# Side-chain swaps in a minibinder against a DUF2203 family protein

The target is a DUF2203 family protein from Chloroflexota.

Target sequence: MTKYYTPTEANNLLEIVRPMVGEMMTIAERIQASQPALWDLAKKSAGNGGNATLSKLLPDFDRLHVLLHQIQDMDIEIKDPISGLIDFVALKDDREIYLCWKYGEEQIRFWHEIEAGFIGRQIIDWE

Starting binder sequence: NLEKKLIAMVDSKGMDADKLDDLTSKALKHVDDAETYNKDMKEFAQFLLGQIKRFISEGLLEVAKWAFKENAGYLVAFLVVNGKKDDFDKIVSN

All structures and changes in binding described here are computed predictions, and none has been measured.

## Helix 3 around the target's His65

The first candidate swaps the binder's arginine 54 to threonine, and its predicted interaction loses strength against the starting design. Arg54, on binder helix 3, lies against the target's His65. A short, branched threonine probably cannot reach as far, but the candidate has no reliable modelled placement to confirm this. The starting design remains the parent sequence.

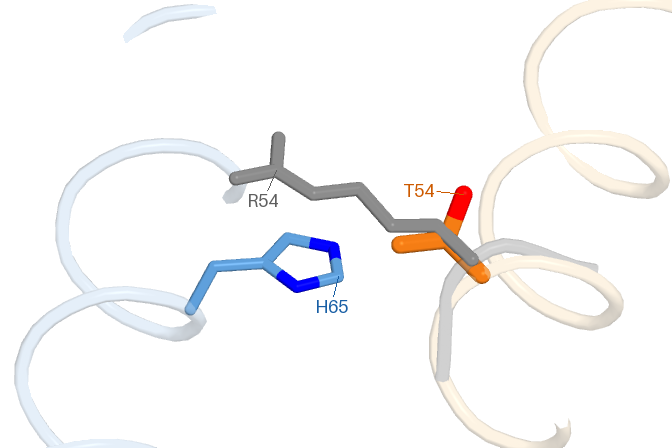
Arginine 54 to threonine, with the old side chain in gray, the new one in orange and the target's His65 in blue. These views use one predicted model apiece and draw its polar contacts as dashes; some don't hold up in repeat predictions, and the text doesn't count them.

In simulations of the complex, swapping phenylalanine 55 to serine makes binding less favorable than in the parent sequence. The phenyl ring rests on the target's His65 and Leu68. Serine's position is uncertain, though losing so much nonpolar surface is a likely cause.

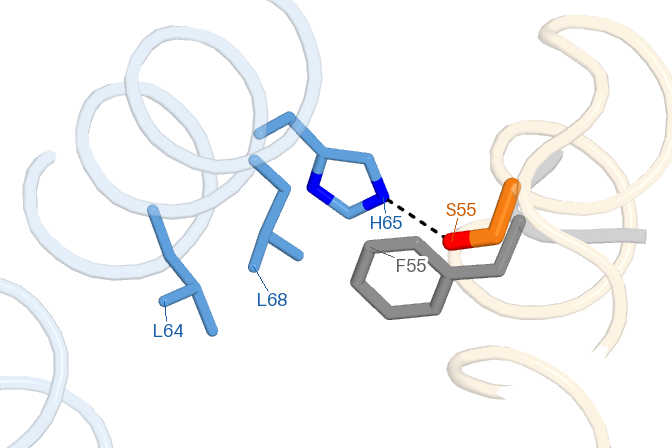
Phenylalanine 55 to serine, beside the target's Leu64, His65 and Leu68.

Phenylalanine 44 to tyrosine comes paired with phenylalanine 55 to glycine; the predicted verdict is detrimental. The binder's Phe44 sits among the target's Leu38, Leu54 and Leu57, where a hydroxyl may be hard to accommodate. Glycine removes the ring at 55 and tends to destabilize helices. The complex is not modelled with confidence, and neither swap can be blamed alone.

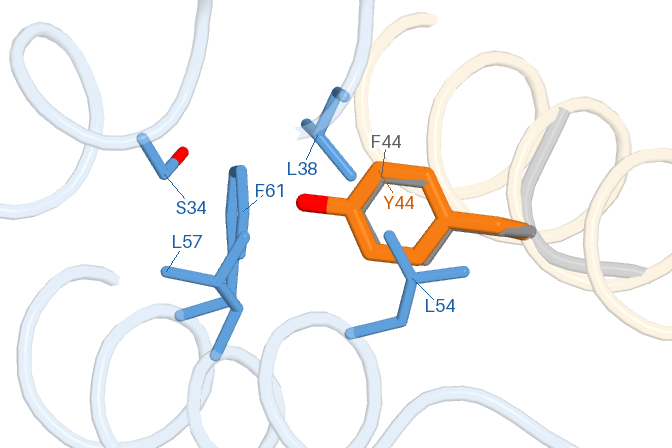
Phenylalanine 44 to tyrosine, overlaid on the parent's pose, with the target's Leu38, Leu54, Leu57 and Phe61.

Computed for phenylalanine 55 to tyrosine: weaker binding than the parent sequence. This swap keeps the ring that meets the target's His65 and Leu68 and adds only a hydroxyl. No dependable arrangement emerges, but the result suggests that the site lacks room or a polar partner for that group.

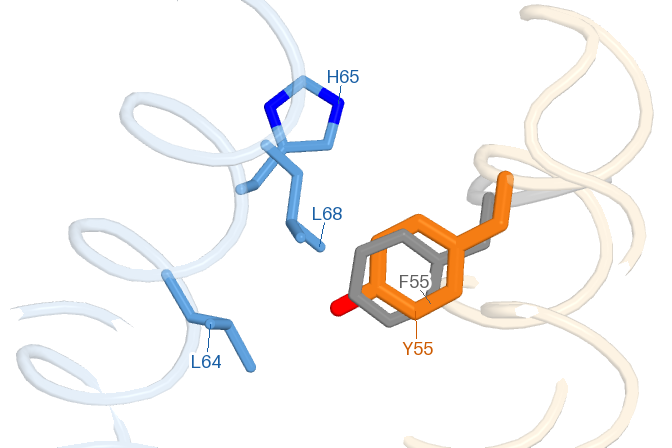
Phenylalanine 55 to tyrosine, near the target's Leu64, His65 and Leu68.

Assessed for binding, the glutamine 51 to tyrosine candidate is predicted to hold the target less strongly than the parent sequence. Glutamine both leans on the target's Phe61 and hydrogen bonds to its His65. A bulky, rigid tyrosine may be unable to do both, although its own contacts are uncertain.

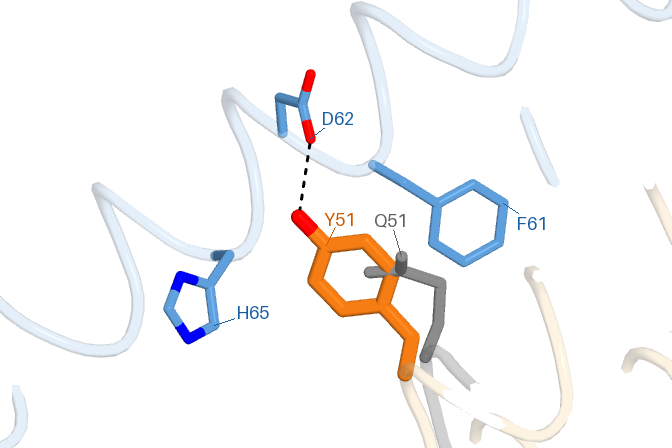
Glutamine 51 to tyrosine, with the target's Phe61, Asp62 and His65.

## The start of helix 3 and the target's loop

Once methionine 41 is swapped to alanine, the binder is predicted to bind far more tightly. Methionine touches the target's Ala42, whereas alanine meets its Leu41. The neighboring binder loop also engages: Tyr37 contacts the target's Ala46 and forms a backbone-to-backbone hydrogen bond with its Gly47, while binder Asn38 hydrogen bonds to the backbone of target Leu41. Methionine's bulk plausibly holds these surfaces apart. This candidate becomes the parent sequence.

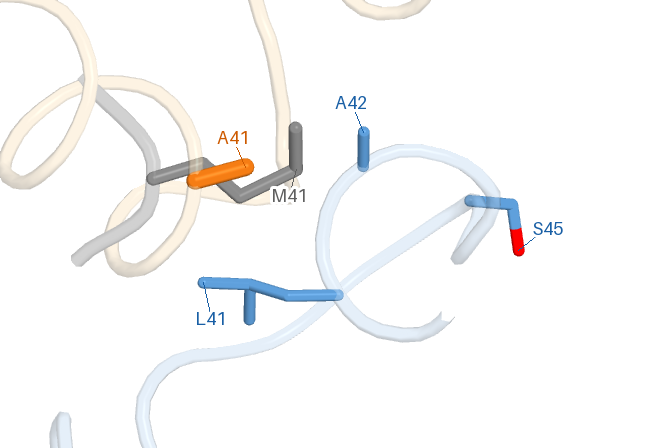
Methionine 41 to alanine, beside the target's Leu41, Ala42 and Ser45.

## Nonpolar contacts along helices 3 and 4

With valine 63 swapped to leucine, the predicted interaction loses a great deal of strength against the parent sequence. Val63, on binder helix 4, fits against the target's Leu68 and Ile78. Leucine is also nonpolar but longer and differently branched, so crowding is a reasonable guess, with no trustworthy placement to check it against.

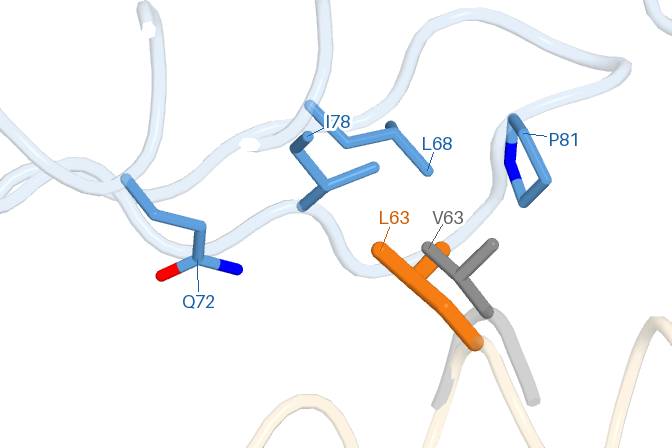
Valine 63 to leucine, with the target's Leu68, Gln72, Ile78 and Pro81.

In the modelled complex, the phenylalanine 44 to asparagine candidate binds less favorably than the parent sequence. The parent's ring spans the target's Leu38, Leu41, Thr53, Leu54 and Leu57. Asparagine keeps only Leu38 of these and adds a hydrogen bond to target Asn51, which apparently does not repay the lost packing.

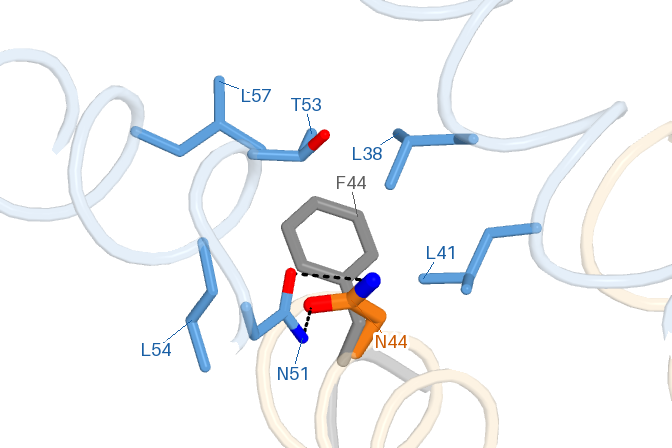
Phenylalanine 44 to asparagine, among the target's Leu38, Leu41, Asn51, Thr53, Leu54 and Leu57.

Phenylalanine 55 to serine returns, now alongside the binder's Ala41; the predicted verdict is strongly detrimental. In this parent sequence the ring contacts the target's Phe61, Leu64 and His65, and the serine candidate again cannot be placed reliably. The added loop contacts do not seem to make the ring dispensable.

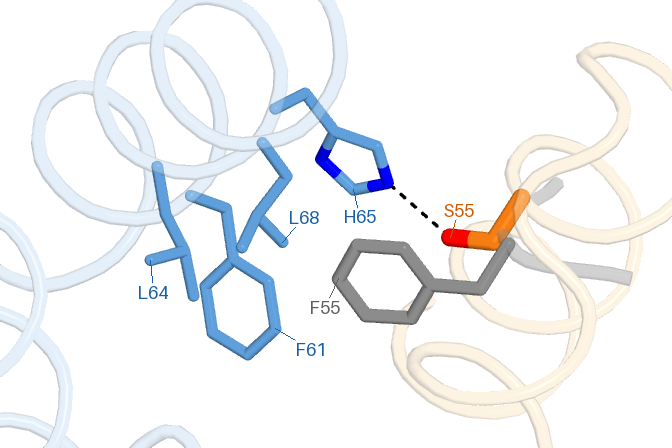
Phenylalanine 55 to serine, with the target's Phe61, Leu64, His65 and Leu68.

Computed for arginine 54 to asparagine together with phenylalanine 55 to leucine: much weaker binding than the parent sequence. Asparagine gives up arginine's contact with target His65 and finds no lasting partner. Leucine only grazes the target's His65 and Leu68, in place of the ring's broad contact. Both shorter side chains seem to leave this patch poorly covered, and their effects cannot be separated.

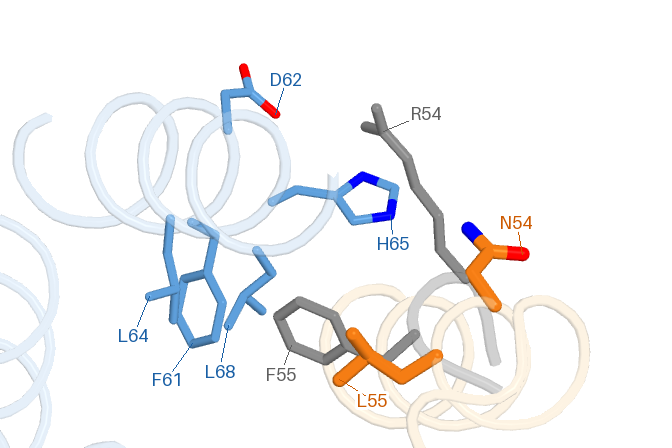
Arginine 54 to asparagine and phenylalanine 55 to leucine, facing the target's Phe61, Asp62, Leu64, His65 and Leu68.

When binding is assessed for valine 63 to threonine, it is predicted to be far weaker than in the parent sequence. Threonine has nearly valine's shape, with a hydroxyl replacing a methyl, and it retains target Leu68 but loses Ile78. Nearby, binder Gly59 and Glu62 lose their contacts with the target's Gln72 and Lys79, respectively. A new salt bridge from binder Arg54 to target Asp62 does not compensate. Taken with the leucine result, this suggests that position 63 needs to be both compact and nonpolar.

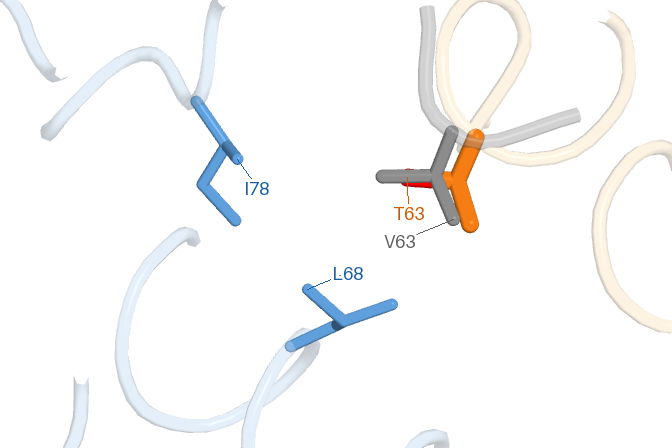
Valine 63 to threonine, beside the target's Leu68 and Ile78.

Once tyrosine 74 is swapped to phenylalanine, the binder is expected to bind more tightly than the parent sequence. Either ring lies against the target's Leu38 and Ala42, so the local contacts do not explain the gain. Possibly this nonpolar patch is easier to cover without a hydroxyl that must shed water. Elsewhere, binder Asp40 trades a hydrogen bond with target Asn51 for one to the backbone of target Gly50. The swap joins Ala41 in the parent sequence.

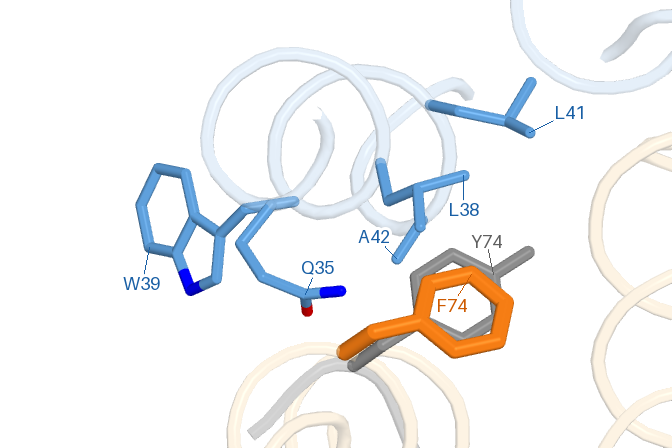
Tyrosine 74 to phenylalanine, with the target's Gln35, Leu38, Trp39, Leu41 and Ala42.

## The loop between helices 3 and 4

The predicted interaction of the leucine 60 to proline candidate keeps about the strength of the parent sequence. Proline preserves leucine's contacts with the target's Leu68 and Gln72 and also reaches its Ile78. However, binder Val63 loses that same Ile78, and binder Glu58 loses its hydrogen bond to target His65. Gains and losses may cancel, and leucine stays.

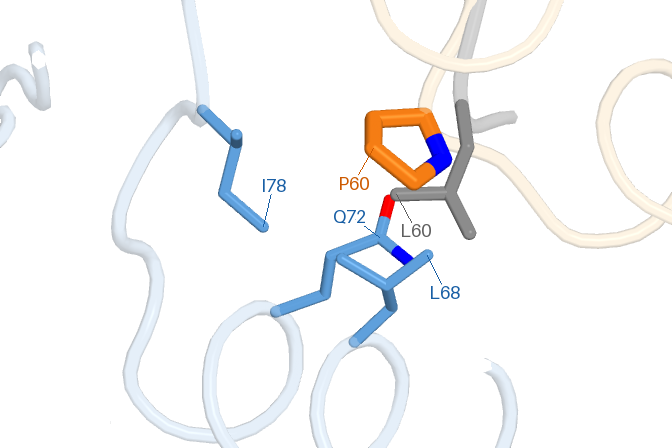
Leucine 60 to proline, near the target's Leu68, Gln72 and Ile78.

## The target's leucine patch and nearby Trp39

In simulations, the phenylalanine 44 to glutamate candidate binds about as favorably as the parent sequence. The ring here contacts the target's Leu38, Leu54 and Leu57. Glutamate lies along the target's Leu38, Leu41 and Leu54, and hydrogen bonds to its Asn51 and the backbone of its Leu54. Being longer than asparagine, it may keep enough packing while satisfying its polar tip. The swap is not carried forward.

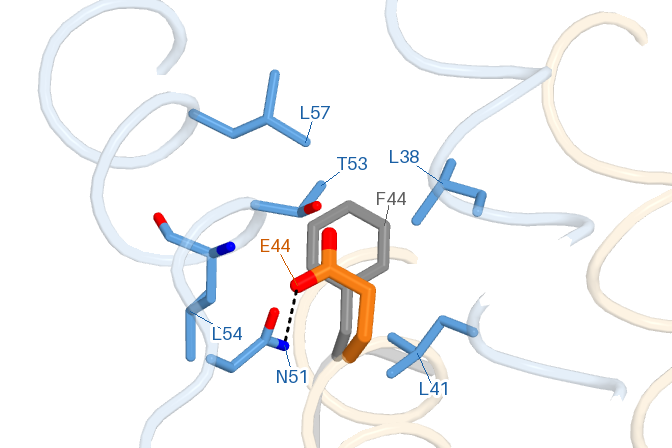
Phenylalanine 44 to glutamate, with the target's Leu38, Leu41, Asn51, Leu54 and Leu57.

Phenylalanine 44 to valine comes paired with isoleucine 91 to aspartate; the predicted verdict is beneficial. Valine keeps target Leu54 and exchanges the target's Leu38 and Leu57 for its Leu41 and Thr53. Binder Asp40 leaves target Gly50, and both it and binder Glu43 gain hydrogen bonds to target Asn51, perhaps because a smaller side chain lets the helix settle differently. Position 91, on binder helix 5, has no persistent target contact before or after, but neither swap is tested alone, so the credit belongs to the pair. Both enter the parent sequence.

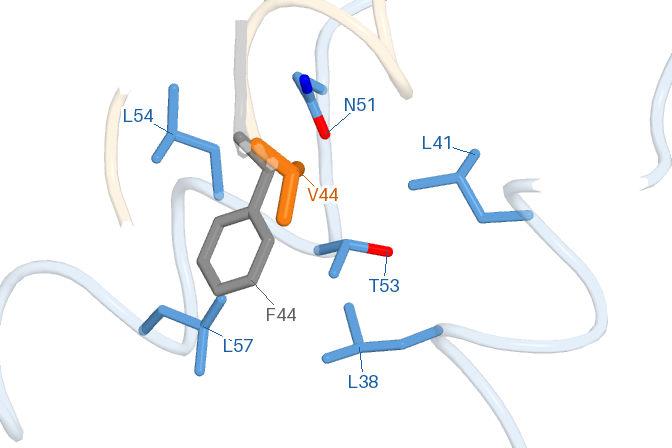
Phenylalanine 44 to valine, among the target's Leu38, Leu41, Asn51, Thr53, Leu54 and Leu57.

Computed for valine 44 to leucine: essentially unaltered binding. Both side chains touch the target's Thr53 and Leu54, and leucine reaches its Leu38 instead of its Leu41. This looks like an even exchange of nonpolar contacts, in contrast to the same swap at binder position 63. The parent sequence keeps valine.

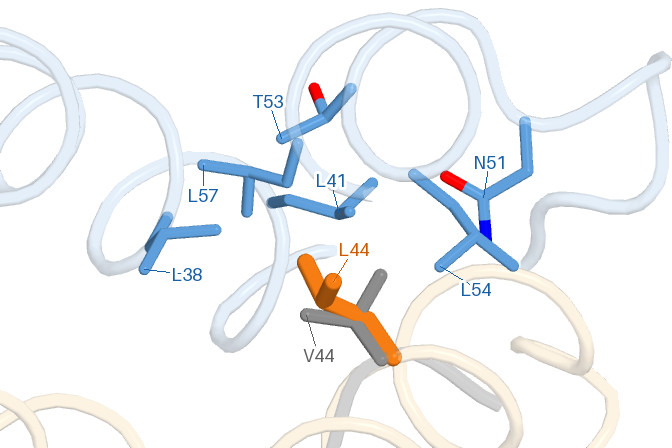
Valine 44 to leucine, beside the target's Leu38, Leu41, Thr53 and Leu54.

Assessed for binding, the alanine 77 to methionine candidate is predicted to hold the target about as strongly as the parent sequence. Alanine touches the target's Trp39, and methionine extends to its Ala42 and Lys43 as well. The cost of ordering a flexible side chain may offset the added contact. Alanine stays.

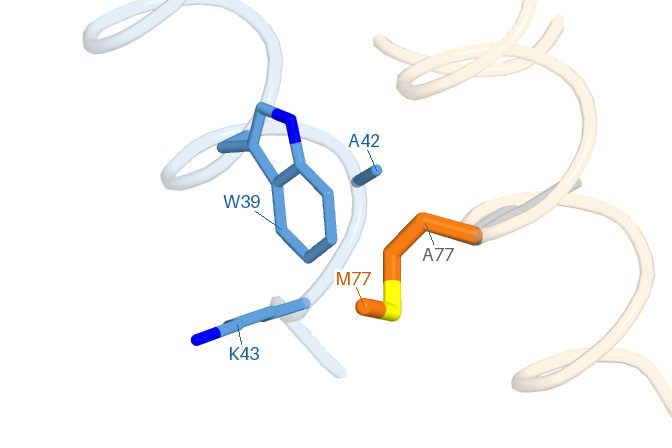
Alanine 77 to methionine, with the target's Trp39, Ala42 and Lys43.

## The whole interface

The best design overall carries methionine 41 to alanine, phenylalanine 44 to valine, tyrosine 74 to phenylalanine and isoleucine 91 to aspartate. It is predicted to bind far better than the starting design, and its interface is modelled with confidence.

Final binder sequence: NLEKKLIAMVDSKGMDADKLDDLTSKALKHVDDAETYNKDAKEVAQFLLGQIKRFISEGLLEVAKWAFKENAGFLVAFLVVNGKKDDFDKDVSN

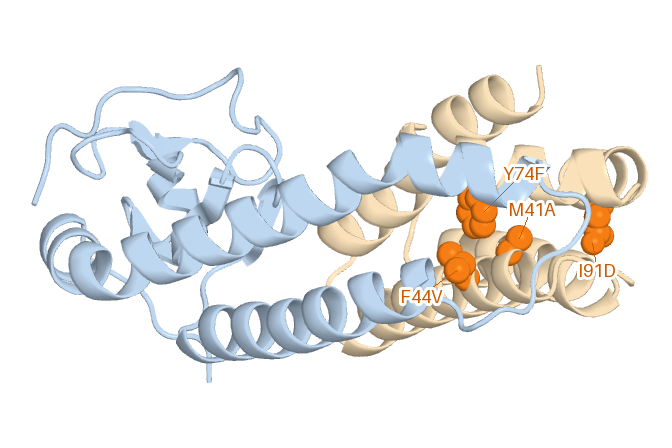
The final complex, with the target in pale blue, the binder in pale orange and the side chains that differ from the start as orange spheres.

The predictions favor a binder whose helix 3 presents Gln51, Arg54 and Phe55 to the target surface formed by Phe61, His65 and Leu68. These supply a hydrogen-bonding amide, a long side chain and a plain aromatic ring, and every candidate that alters them fares worse. On helix 4, they favor compact, nonpolar Val63 against the target's Leu68 and Ile78, and Phe74 against its Leu38 and Ala42. The binder's Trp66, Glu70 and Asn71 also contact the target, but their preferences are untested.

At binder position 41, the predictions favor a small alanine, which appears to let the adjoining loop meet the target's loop around Gly47. Binder position 44 is more permissive: glutamate matches phenylalanine, and leucine matches valine, each keeping contact with several residues of the target's leucine patch. Proline at binder position 60 and methionine at 77 bring no predicted gain. The choices to avoid in the binder are methionine at 41, asparagine at 44, tyrosine at 51, shorter side chains at 54 or 55, a ring hydroxyl at 55 or 74, and extra length or polarity at 63.